# Binder changes against the toxin RelE: a worked example

The target is the addiction module toxin RelE from Candidatus Pacearchaeota.

Target sequence: MSHKVIWSKKSLDFLNKLEPFVSKRIVKYVREFSENPRAREFKRLKGESAFRLRAGNYRIIFDFDSKNQQIQIIGIGHRKNIYK

Starting binder sequence: NKQDEKDEKILEKALDLGGKYFDKVEDAMEAGDVETVEKYFKKILKVYKKVIKKLGKKKLSKSIKKILKVVIAEFEIMKEMYKELLKKLAKKQ

Backbone model:
Amino acid sequence: MSHKVIWSKKSLDFLNKLEPFVSKRIVKYVREFSENPRAREFKRLKGESAFRLRAGNYRIIFDFDSKNQQIQIIGIGHRKNIYK
Amino acid sequence: NKQDEKDEKILEKALDLGGKYFDKVEDAMEAGDVETVEKYFKKILKVYKKVIKKLGKKKLSKSIKKILKVVIAEFEIMKEMYKELLKKLAKKQ
Repeated sequence: MSHKVIWSKKSLDFLNKLEPFVSKRIVKYVREFSENPRAREFKRLKGESAFRLRAGNYRIIFDFDSKNQQIQIIGIGHRKNIYK
Repeated sequence: NKQDEKDEKILEKALDLGGKYFDKVEDAMEAGDVETVEKYFKKILKVYKKVIKKLGKKKLSKSIKKILKVVIAEFEIMKEMYKELLKKLAKKQ
């Protein structure tokens, strides 16, 4: 069940600062997730409505809007910054 | 060109495997399994070190050099994270 991906301005700004090789890989992970969300592991962030998707060395913070069949990407971070 | 495609695949596989090993590090940290955390950190470092050494011996195109720089940066990040882990474990004991 395919979902439309909506990228926040914050997430797009993050992607634009990365090497193209890296940003292309992140976009590929998100696209593959949107096409088959059940095939990928994701977790609800503790105490929040948002979810986390593992994308190699990066973590994608998103909201899942199943009513509108949308995945709303609200943040992207390198995994080194997740555990500080 | 065909050599660049091969080099890119080697670098891409290293990043994929490093990411999968770090997923296991995260799961082990949540479980309090310190031994498994250390085991998979070491595996990540070995993966990056091996590919950096292998490709560092070669004459590489500019595009592959840029990708190799990404892998080197990830290796340095993992070394720093591993140092911080060891410091944290030493303080608890």

The structures and binding effects described here were all computed; none was measured in the laboratory.

1. The first mutant carried one change, F22L. Residue 22 sits on the binder's first helix, where the phenylalanine packed against R79 and Y83 of the target. The calculation favored the change by a wide margin, so L22 was carried forward into the best design so far. Leucine kept the contact with R79 but gave up the one with Y83. Nearby, the binder's acids D23 and E26 both formed salt bridges with R79 while letting go of target R59. A likely reason is size: the smaller leucine may leave more room for these acids to reach R79, although the model does not prove it.

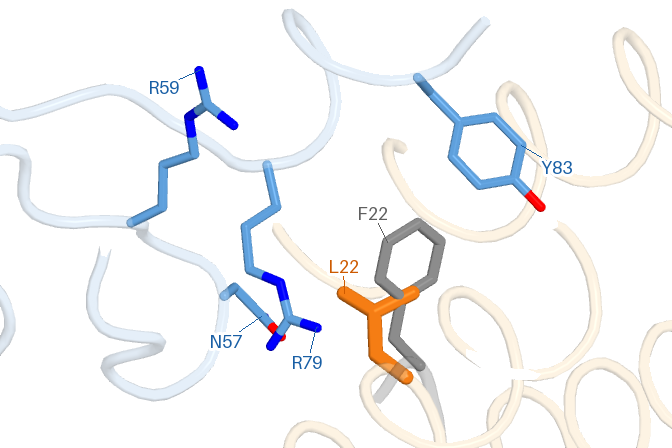
Close-up of F22L, with the old side chain in gray, the new one in orange and target residues N57, R59, R79 and Y83 in blue. Each close-up shows one of several predicted models, with close polar atoms joined by dashes; the text counts only contacts that most of the models share.

2. The next mutant combined E8S/D16F/L22V/Y48L. On the first helix, E8 packed on target F21, D16 formed a salt bridge with R25 and a hydrogen bond with Y29, and L22 lay against R79. On the second helix, Y48 made a hydrogen bond to target N57. The mutant was predicted to bind much more weakly, and the best design so far stayed as it was. S8 kept only a marginal contact with F21, and L48 had no lasting contact with the target. F16 did pack on R25 and Y29, and V22 still touched R79. One plausible cost is lost polarity, since neither F16 nor L48 can replace the hydrogen bond or salt bridge of the residue before it. The four changes came together, so the loss cannot be assigned to any one of them.

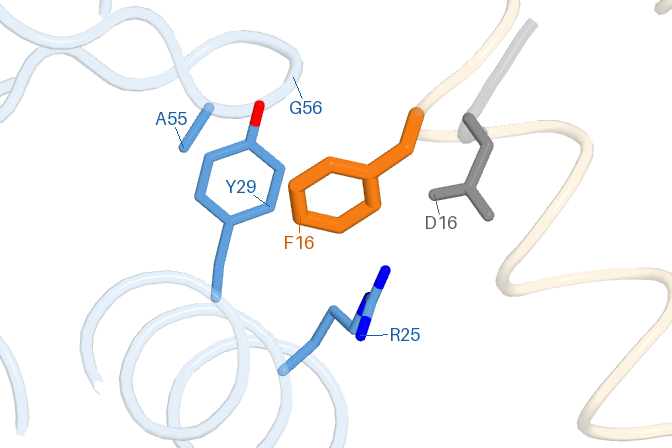
Close-up of D16F, with target residues R25, Y29, A55 and G56.

3. This mutant carried L22Y/D23Q/E30D/K88Q. In the best design so far, L22 packed on target R79, D23 packed on R54 and formed salt bridges with R54 and R79, and E30 formed a salt bridge with K43. K88, on the third helix, came only marginally close to Y83. The calculation strongly disfavored the combination, and it was set aside. The model did not settle on a reliable placement for the binder, so no new contacts can be read. The loss of negative charge at position 23, which faced two arginines, may have contributed, but the changes were not tested separately.

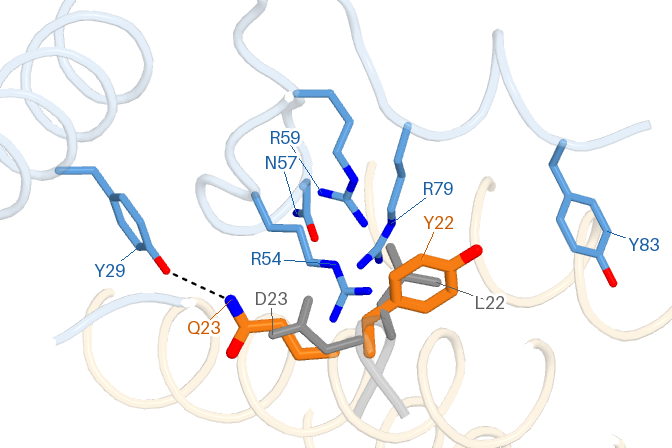
Close-up of L22Y and D23Q, with target residues Y29, R54, N57, R59, R79 and Y83.

4. A single change, A73K, came next. A73 lies on the third helix and had no lasting contact with the target. The modelled interaction became much weaker, and alanine was kept. K73 did not touch the target either. Elsewhere, D23 exchanged its salt bridge with target R54 for one with R59, while M29 lost its packing on Y83 and Y48 its hydrogen bond to N57. The contacts do not explain how a residue away from the target caused such a large effect. The long, charged side chain may have disturbed the binder itself, but that is only a guess.

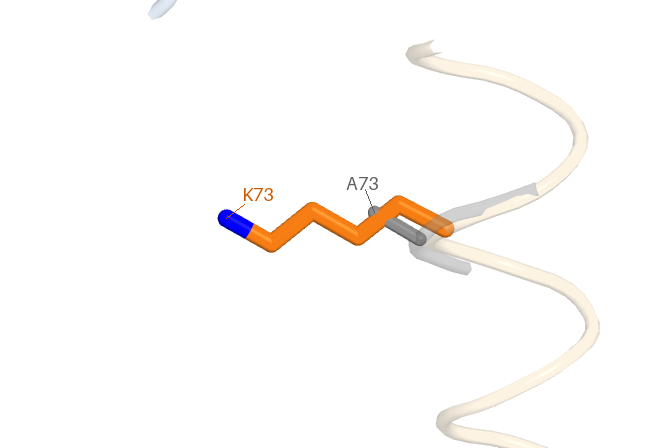
Close-up of A73K, a position with no target residue close enough to be drawn.

5. The mutant L22M/M78Q/E80K/L85F changed one position on the first helix and three on the third. L22 packed on target R79 and M78 on N57. E80 had no lasting contact, and L85 only grazed Y83. Binding was predicted to be much weaker, so none of the four changes was retained. M22 still packed on R79, and Q78 replaced packing on N57 with a hydrogen bond. K80 and F85 made no lasting contact. M29 also lost its packing on Y83, and E26 lost its salt bridge with R54 while gaining one with R59. These mixed shifts do not show which change did the harm.

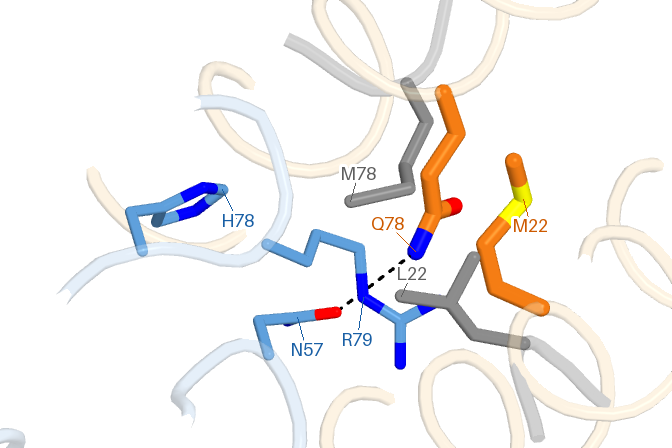
Close-up of L22M and M78Q, with target residues N57, H78 and R79.

6. Four changes were combined again, as L22N/F41L/I67N/K88E. L22 packed on target R79, F41 on the second helix packed on Y83, and I67 on the third helix packed on F21. K88 made only slight contact with Y83. This mutant was disfavored by the calculation, though less severely than the most damaging ones, and the best design so far was unchanged. N22 gained hydrogen bonds to N57 and R79, and N67 still lay against F21, but L41 no longer reached Y83. One possible reason is that the polar N67 suits the aromatic F21 less well than isoleucine did. Since the changes were made together, this remains unproven.

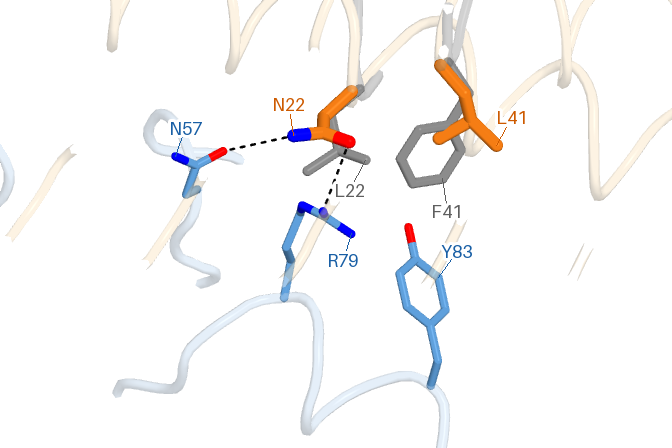
Close-up of L22N and F41L, with target residues N57, R79 and Y83.

7. D16M was tested alone. D16, on the first helix, formed a salt bridge with target R25 and a hydrogen bond with Y29. The calculation found essentially no difference in binding, and D16 was kept. M16 made only faint contact with R25 and Y29, so both polar interactions were gone at little predicted cost. The likely inference is that this salt bridge contributes little overall, perhaps because the charged partners must give up water to form it.

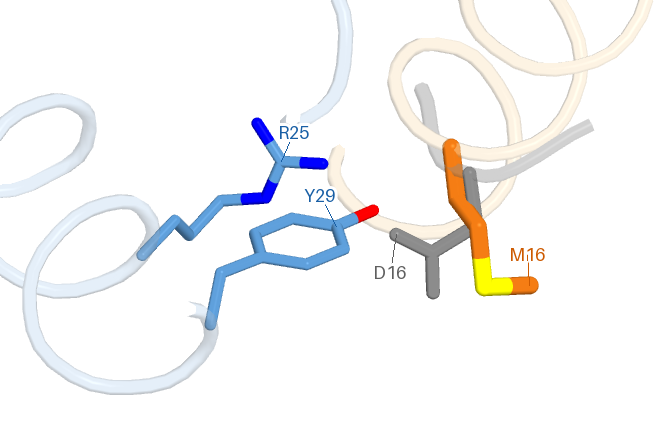
Close-up of D16M, with target residues R25 and Y29.

8. The single change F41I replaced the second-helix phenylalanine that packed on target Y83. The modelled interaction weakened greatly, and F41 stayed in the best design so far. I41 had no lasting contact with the target. D23 also lost its salt bridges with R54 and R79, and D16 lost its hydrogen bond to Y29. The isoleucine is nonpolar too, but it is smaller and not aromatic, which probably explains why it could not replace the ring against Y83.

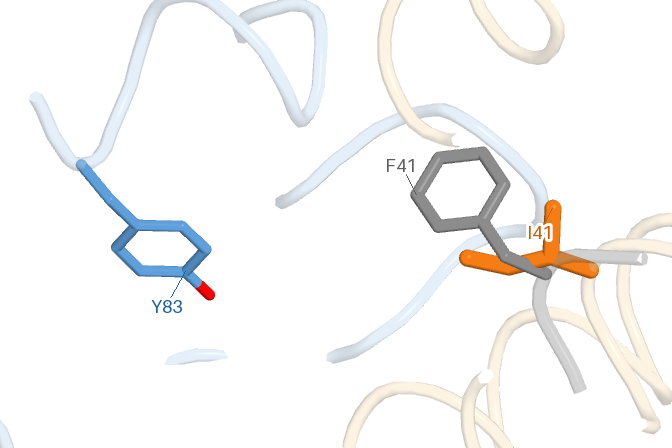
Close-up of F41I, with target residue Y83.

9. I67V was a modest change on the third helix, removing a single carbon from a side chain that packed on target F21. Even so, the mutant was predicted to bind much more weakly, and isoleucine was kept. V67 still touched F21. Around it, L15 lost its packing on R25, and D23 and E26 traded their salt bridges with R54 for ones with R59. The smaller valine may fill the space beside F21 less completely, although the size of the effect is more than this contact alone explains.

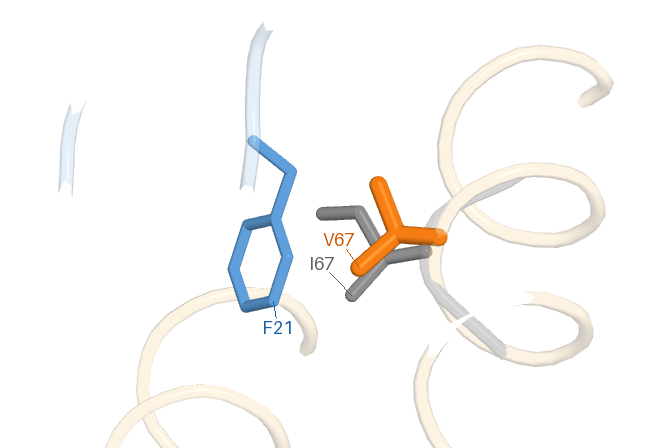
Close-up of I67V, with target residue F21.

10. The combination L15A/F41H/E74D/L85F followed. L15 packed on target F21 and R25, F41 packed on Y83, and E74, on the third helix, packed on and hydrogen-bonded to both N57 and H78. L85 had only a slight contact with Y83. The calculation came out heavily against the mutant, which was not carried forward. A15 kept F21 but lost R25, H41 lost Y83, and D74 kept N57 but lost H78. F85 had no lasting contact. The shorter side chains at positions 15 and 74 probably reached less of the target, but the separate contributions are unknown.

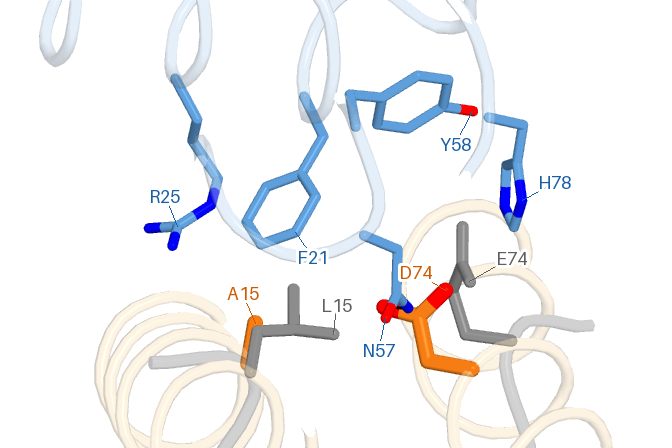
Close-up of L15A and E74D, with target residues F21, R25, N57, Y58 and H78.

11. Next came E12S/L15I/V37M/V70K. E12 packed on target F21, L15 on F21 and R25, and V70, on the third helix, on E19 and V22. V37, on the second helix, had no lasting contact. Predicted binding fell sharply, and the best design so far was kept. The binder's position on the target was too uncertain for its contacts to be interpreted. Placing a charged lysine where valine had met V22 may have been unfavorable, but no mutant tested that change alone.

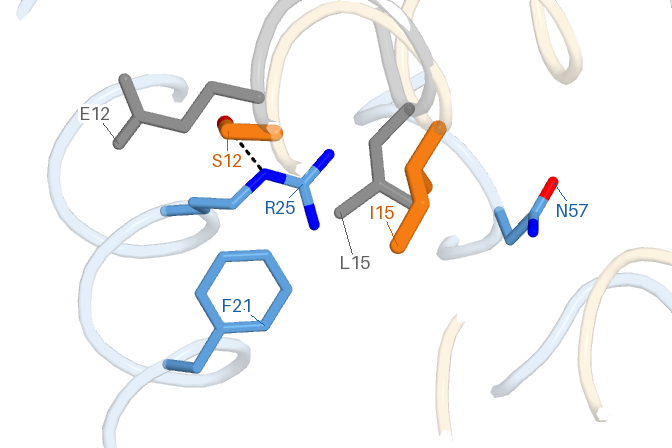
Close-up of E12S and L15I, with target residues F21, R25 and N57.

12. This mutant carried N1S/D23N/M81I/E84R. N1, in the loop at the start of the chain, and E84, on the third helix, had no lasting target contact. D23 packed on target R54 and formed salt bridges with R54 and R79, while M81 packed on K80 and Y83. The modelled interaction became stronger, a clear gain though smaller than that of F22L, and all four changes were carried forward. N23 still packed on R54 and made a hydrogen bond to R79. I81 kept both of its contacts, and R84 lightly touched Y83 and K84. L22 gained packing on Y83, and the side chain of K88 hydrogen-bonded to the backbone of target K84. The asparagine's polarity may explain why contact with R79 survived the loss of charge, but the gain belongs to the group, not to any one change.

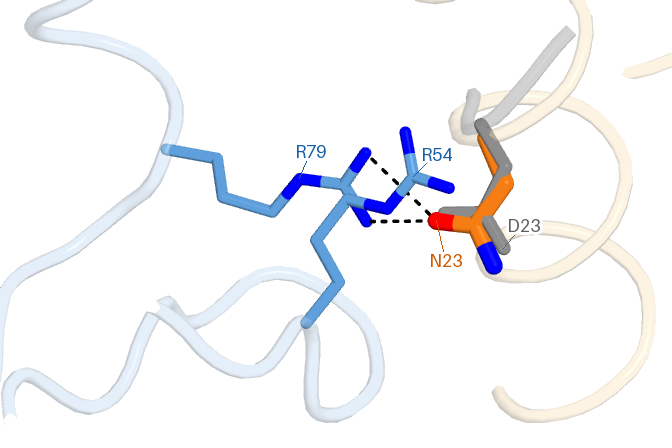
Close-up of D23N, with target residues R54 and R79.

13. Starting from the updated best design so far, the next mutant was L15K/N23S/E74M/R84P. L15 packed on target F21 and R25, N23 packed on R54 and hydrogen-bonded to R79, and E74 packed on and hydrogen-bonded to N57 and H78. R84 touched Y83 and K84 only lightly. The mutant was predicted to bind far more weakly and was dropped. The model gave no trustworthy arrangement of the two chains, so the new contacts are unknown. K15 would bring positive charge toward R25, a plausible source of repulsion, but the other three changes may matter as much.

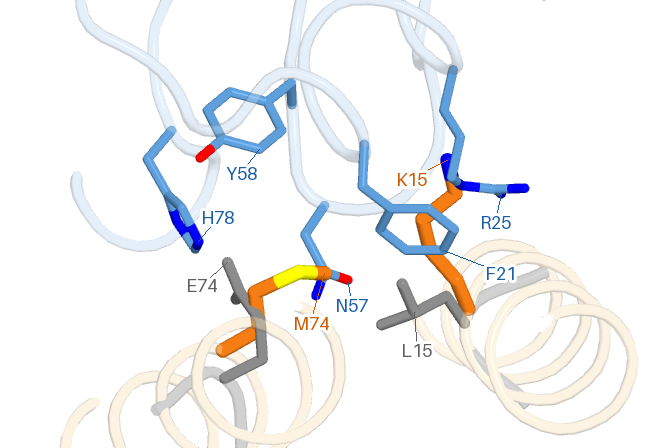
Close-up of L15K and E74M, with the mutant laid onto the earlier design's pose and target residues F21, R25, N57, Y58 and H78.

14. I67K changed the third-helix isoleucine that packed on target F21. It was strongly disfavored by the calculation, and I67 remained. K67 still packed on F21, but L15 lost its packing on R25, V70 lost V22, and K88 lost its hydrogen bond to the backbone of K84. A charged side chain is probably a poorer partner for the nonpolar F21 than isoleucine, even when the two still touch.

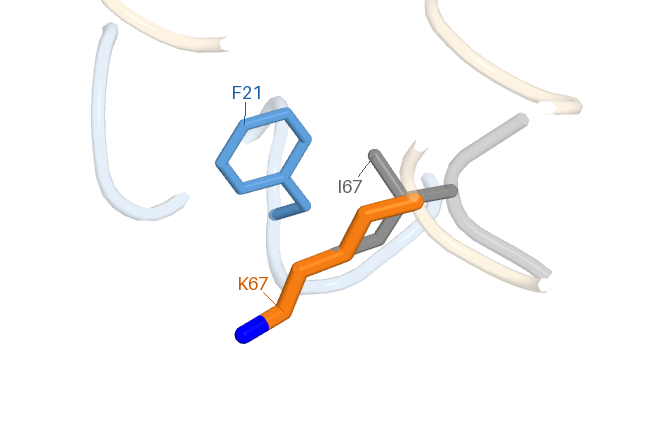
Close-up of I67K, with target residue F21.

15. In E30M, the change removed a first-helix glutamate that formed a salt bridge with target K43. The modelled interaction was much weaker, so the glutamate was kept. M30 had no lasting contact with the target, and both the packing of L22 on Y83 and that of V70 on V22 disappeared. The simplest inference is that uncharged methionine cannot replace the attraction between E30 and K43.

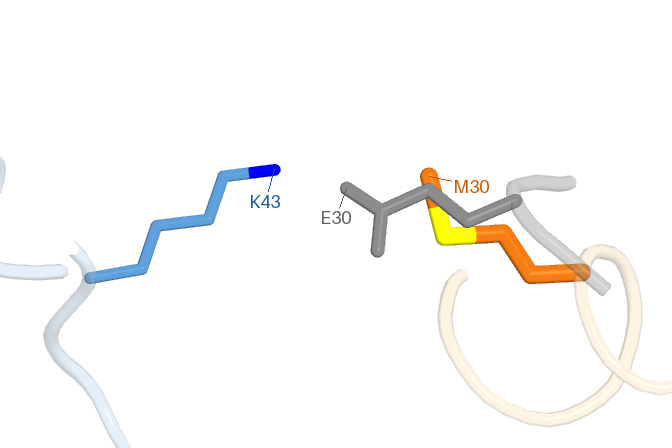
Close-up of E30M, with target residue K43.

16. I77D altered a third-helix isoleucine that packed on target H78 and K80. Predicted binding was much weaker, and I77 stayed in place. D77 gained a salt bridge with K80 and still packed on it, but no longer touched H78. L22 also lost Y83, and K88 lost the backbone of K84. The new charge pairing apparently did not make up for the loss of the larger, nonpolar side chain.

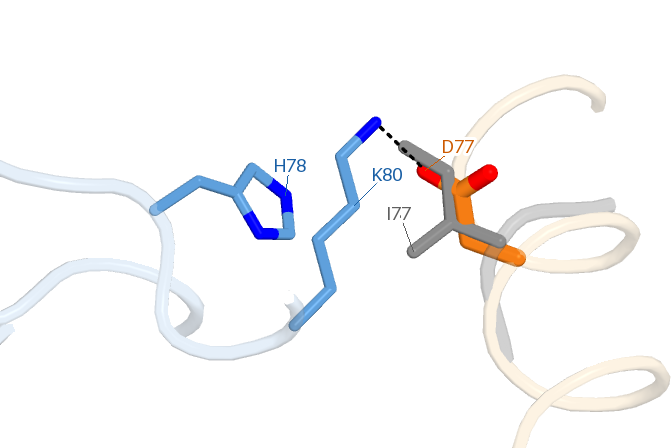
Close-up of I77D, with target residues H78 and K80.

17. E12N changed a first-helix glutamate that packed on target F21 and formed a salt bridge with K28. The calculation placed this mutant far below the best design so far, which was left unchanged. N12 still packed on F21 and made a hydrogen bond to R25, but the salt bridge was gone and the binder shifted its position on the target. L22 lost Y83, and K88 lost the backbone of K84. Asparagine is neutral as well as shorter, so the loss of negative charge near K28 is a likely part of the cause.

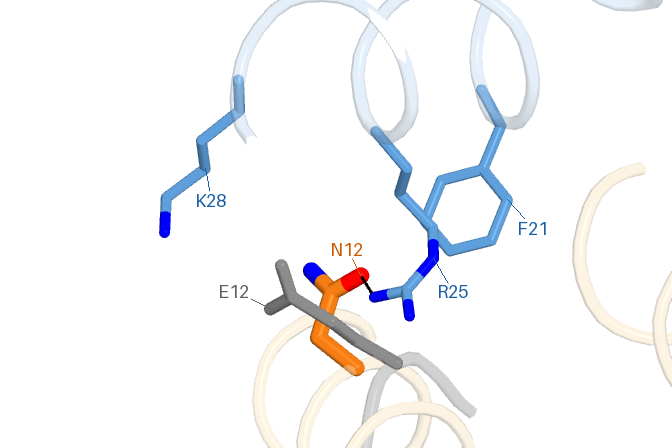
Close-up of E12N, with target residues F21, R25 and K28.

The overall best design was the mutant from paragraph 12, which combines F22L with N1S/D23N/M81I/E84R. It is predicted to bind far more tightly than the starting design.

Final binder sequence: SKQDEKDEKILEKALDLGGKYLNKVEDAMEAGDVETVEKYFKKILKVYKKVIKKLGKKKLSKSIKKILKVVIAEFEIMKEIYKRLLKKLAKKQ

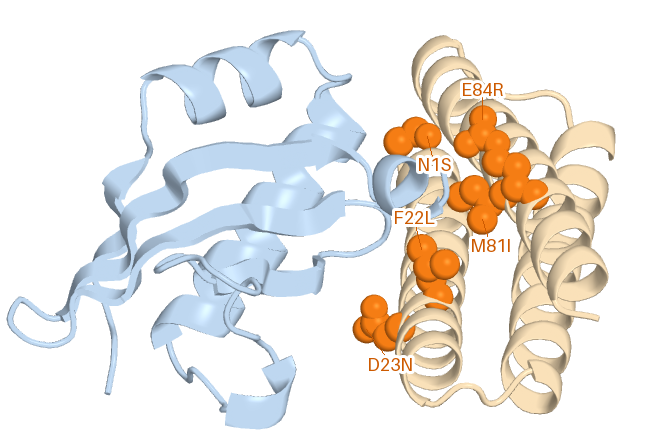
The whole final complex, with the target in pale blue, the binder in pale orange and the side chains that differ from the start as orange spheres.

**What this target wants from a binder**

The predictions favor a nonpolar side chain of the right size on the third helix. At position 67, beside target F21, isoleucine was preferred to both valine and lysine when each was tested alone. At position 77, beside H78 and K80, isoleucine was preferred to aspartate, even though aspartate formed a salt bridge. At position 22, near R79 and Y83, leucine was clearly favored over phenylalanine. Valine, methionine, asparagine and tyrosine were tried there only alongside other changes, so their own effects are unknown. On the second helix, phenylalanine at position 41 was strongly favored over isoleucine.

The target also presents many positive charges, and the predictions favor meeting some of them with acids. Glutamate at position 12, near K28, and at position 30, near K43, each appeared important when changed alone. The rule has limits: D16 could become methionine with almost no predicted effect, and asparagine at position 23 belonged to a favorable group of changes. E74, which meets N57 and H78, is worth keeping as a precaution, since both mutants that changed it did poorly, though always with other changes.

The predictions advise against trimming or charging the nonpolar contacts at 67 and 77, removing the ring at 41, or neutralizing the acids at 12 and 30. They also caution against lysine at position 73, although that residue does not touch the target. A new contact is not enough by itself: several mutants gained a salt bridge or hydrogen bond and were still predicted to bind more weakly.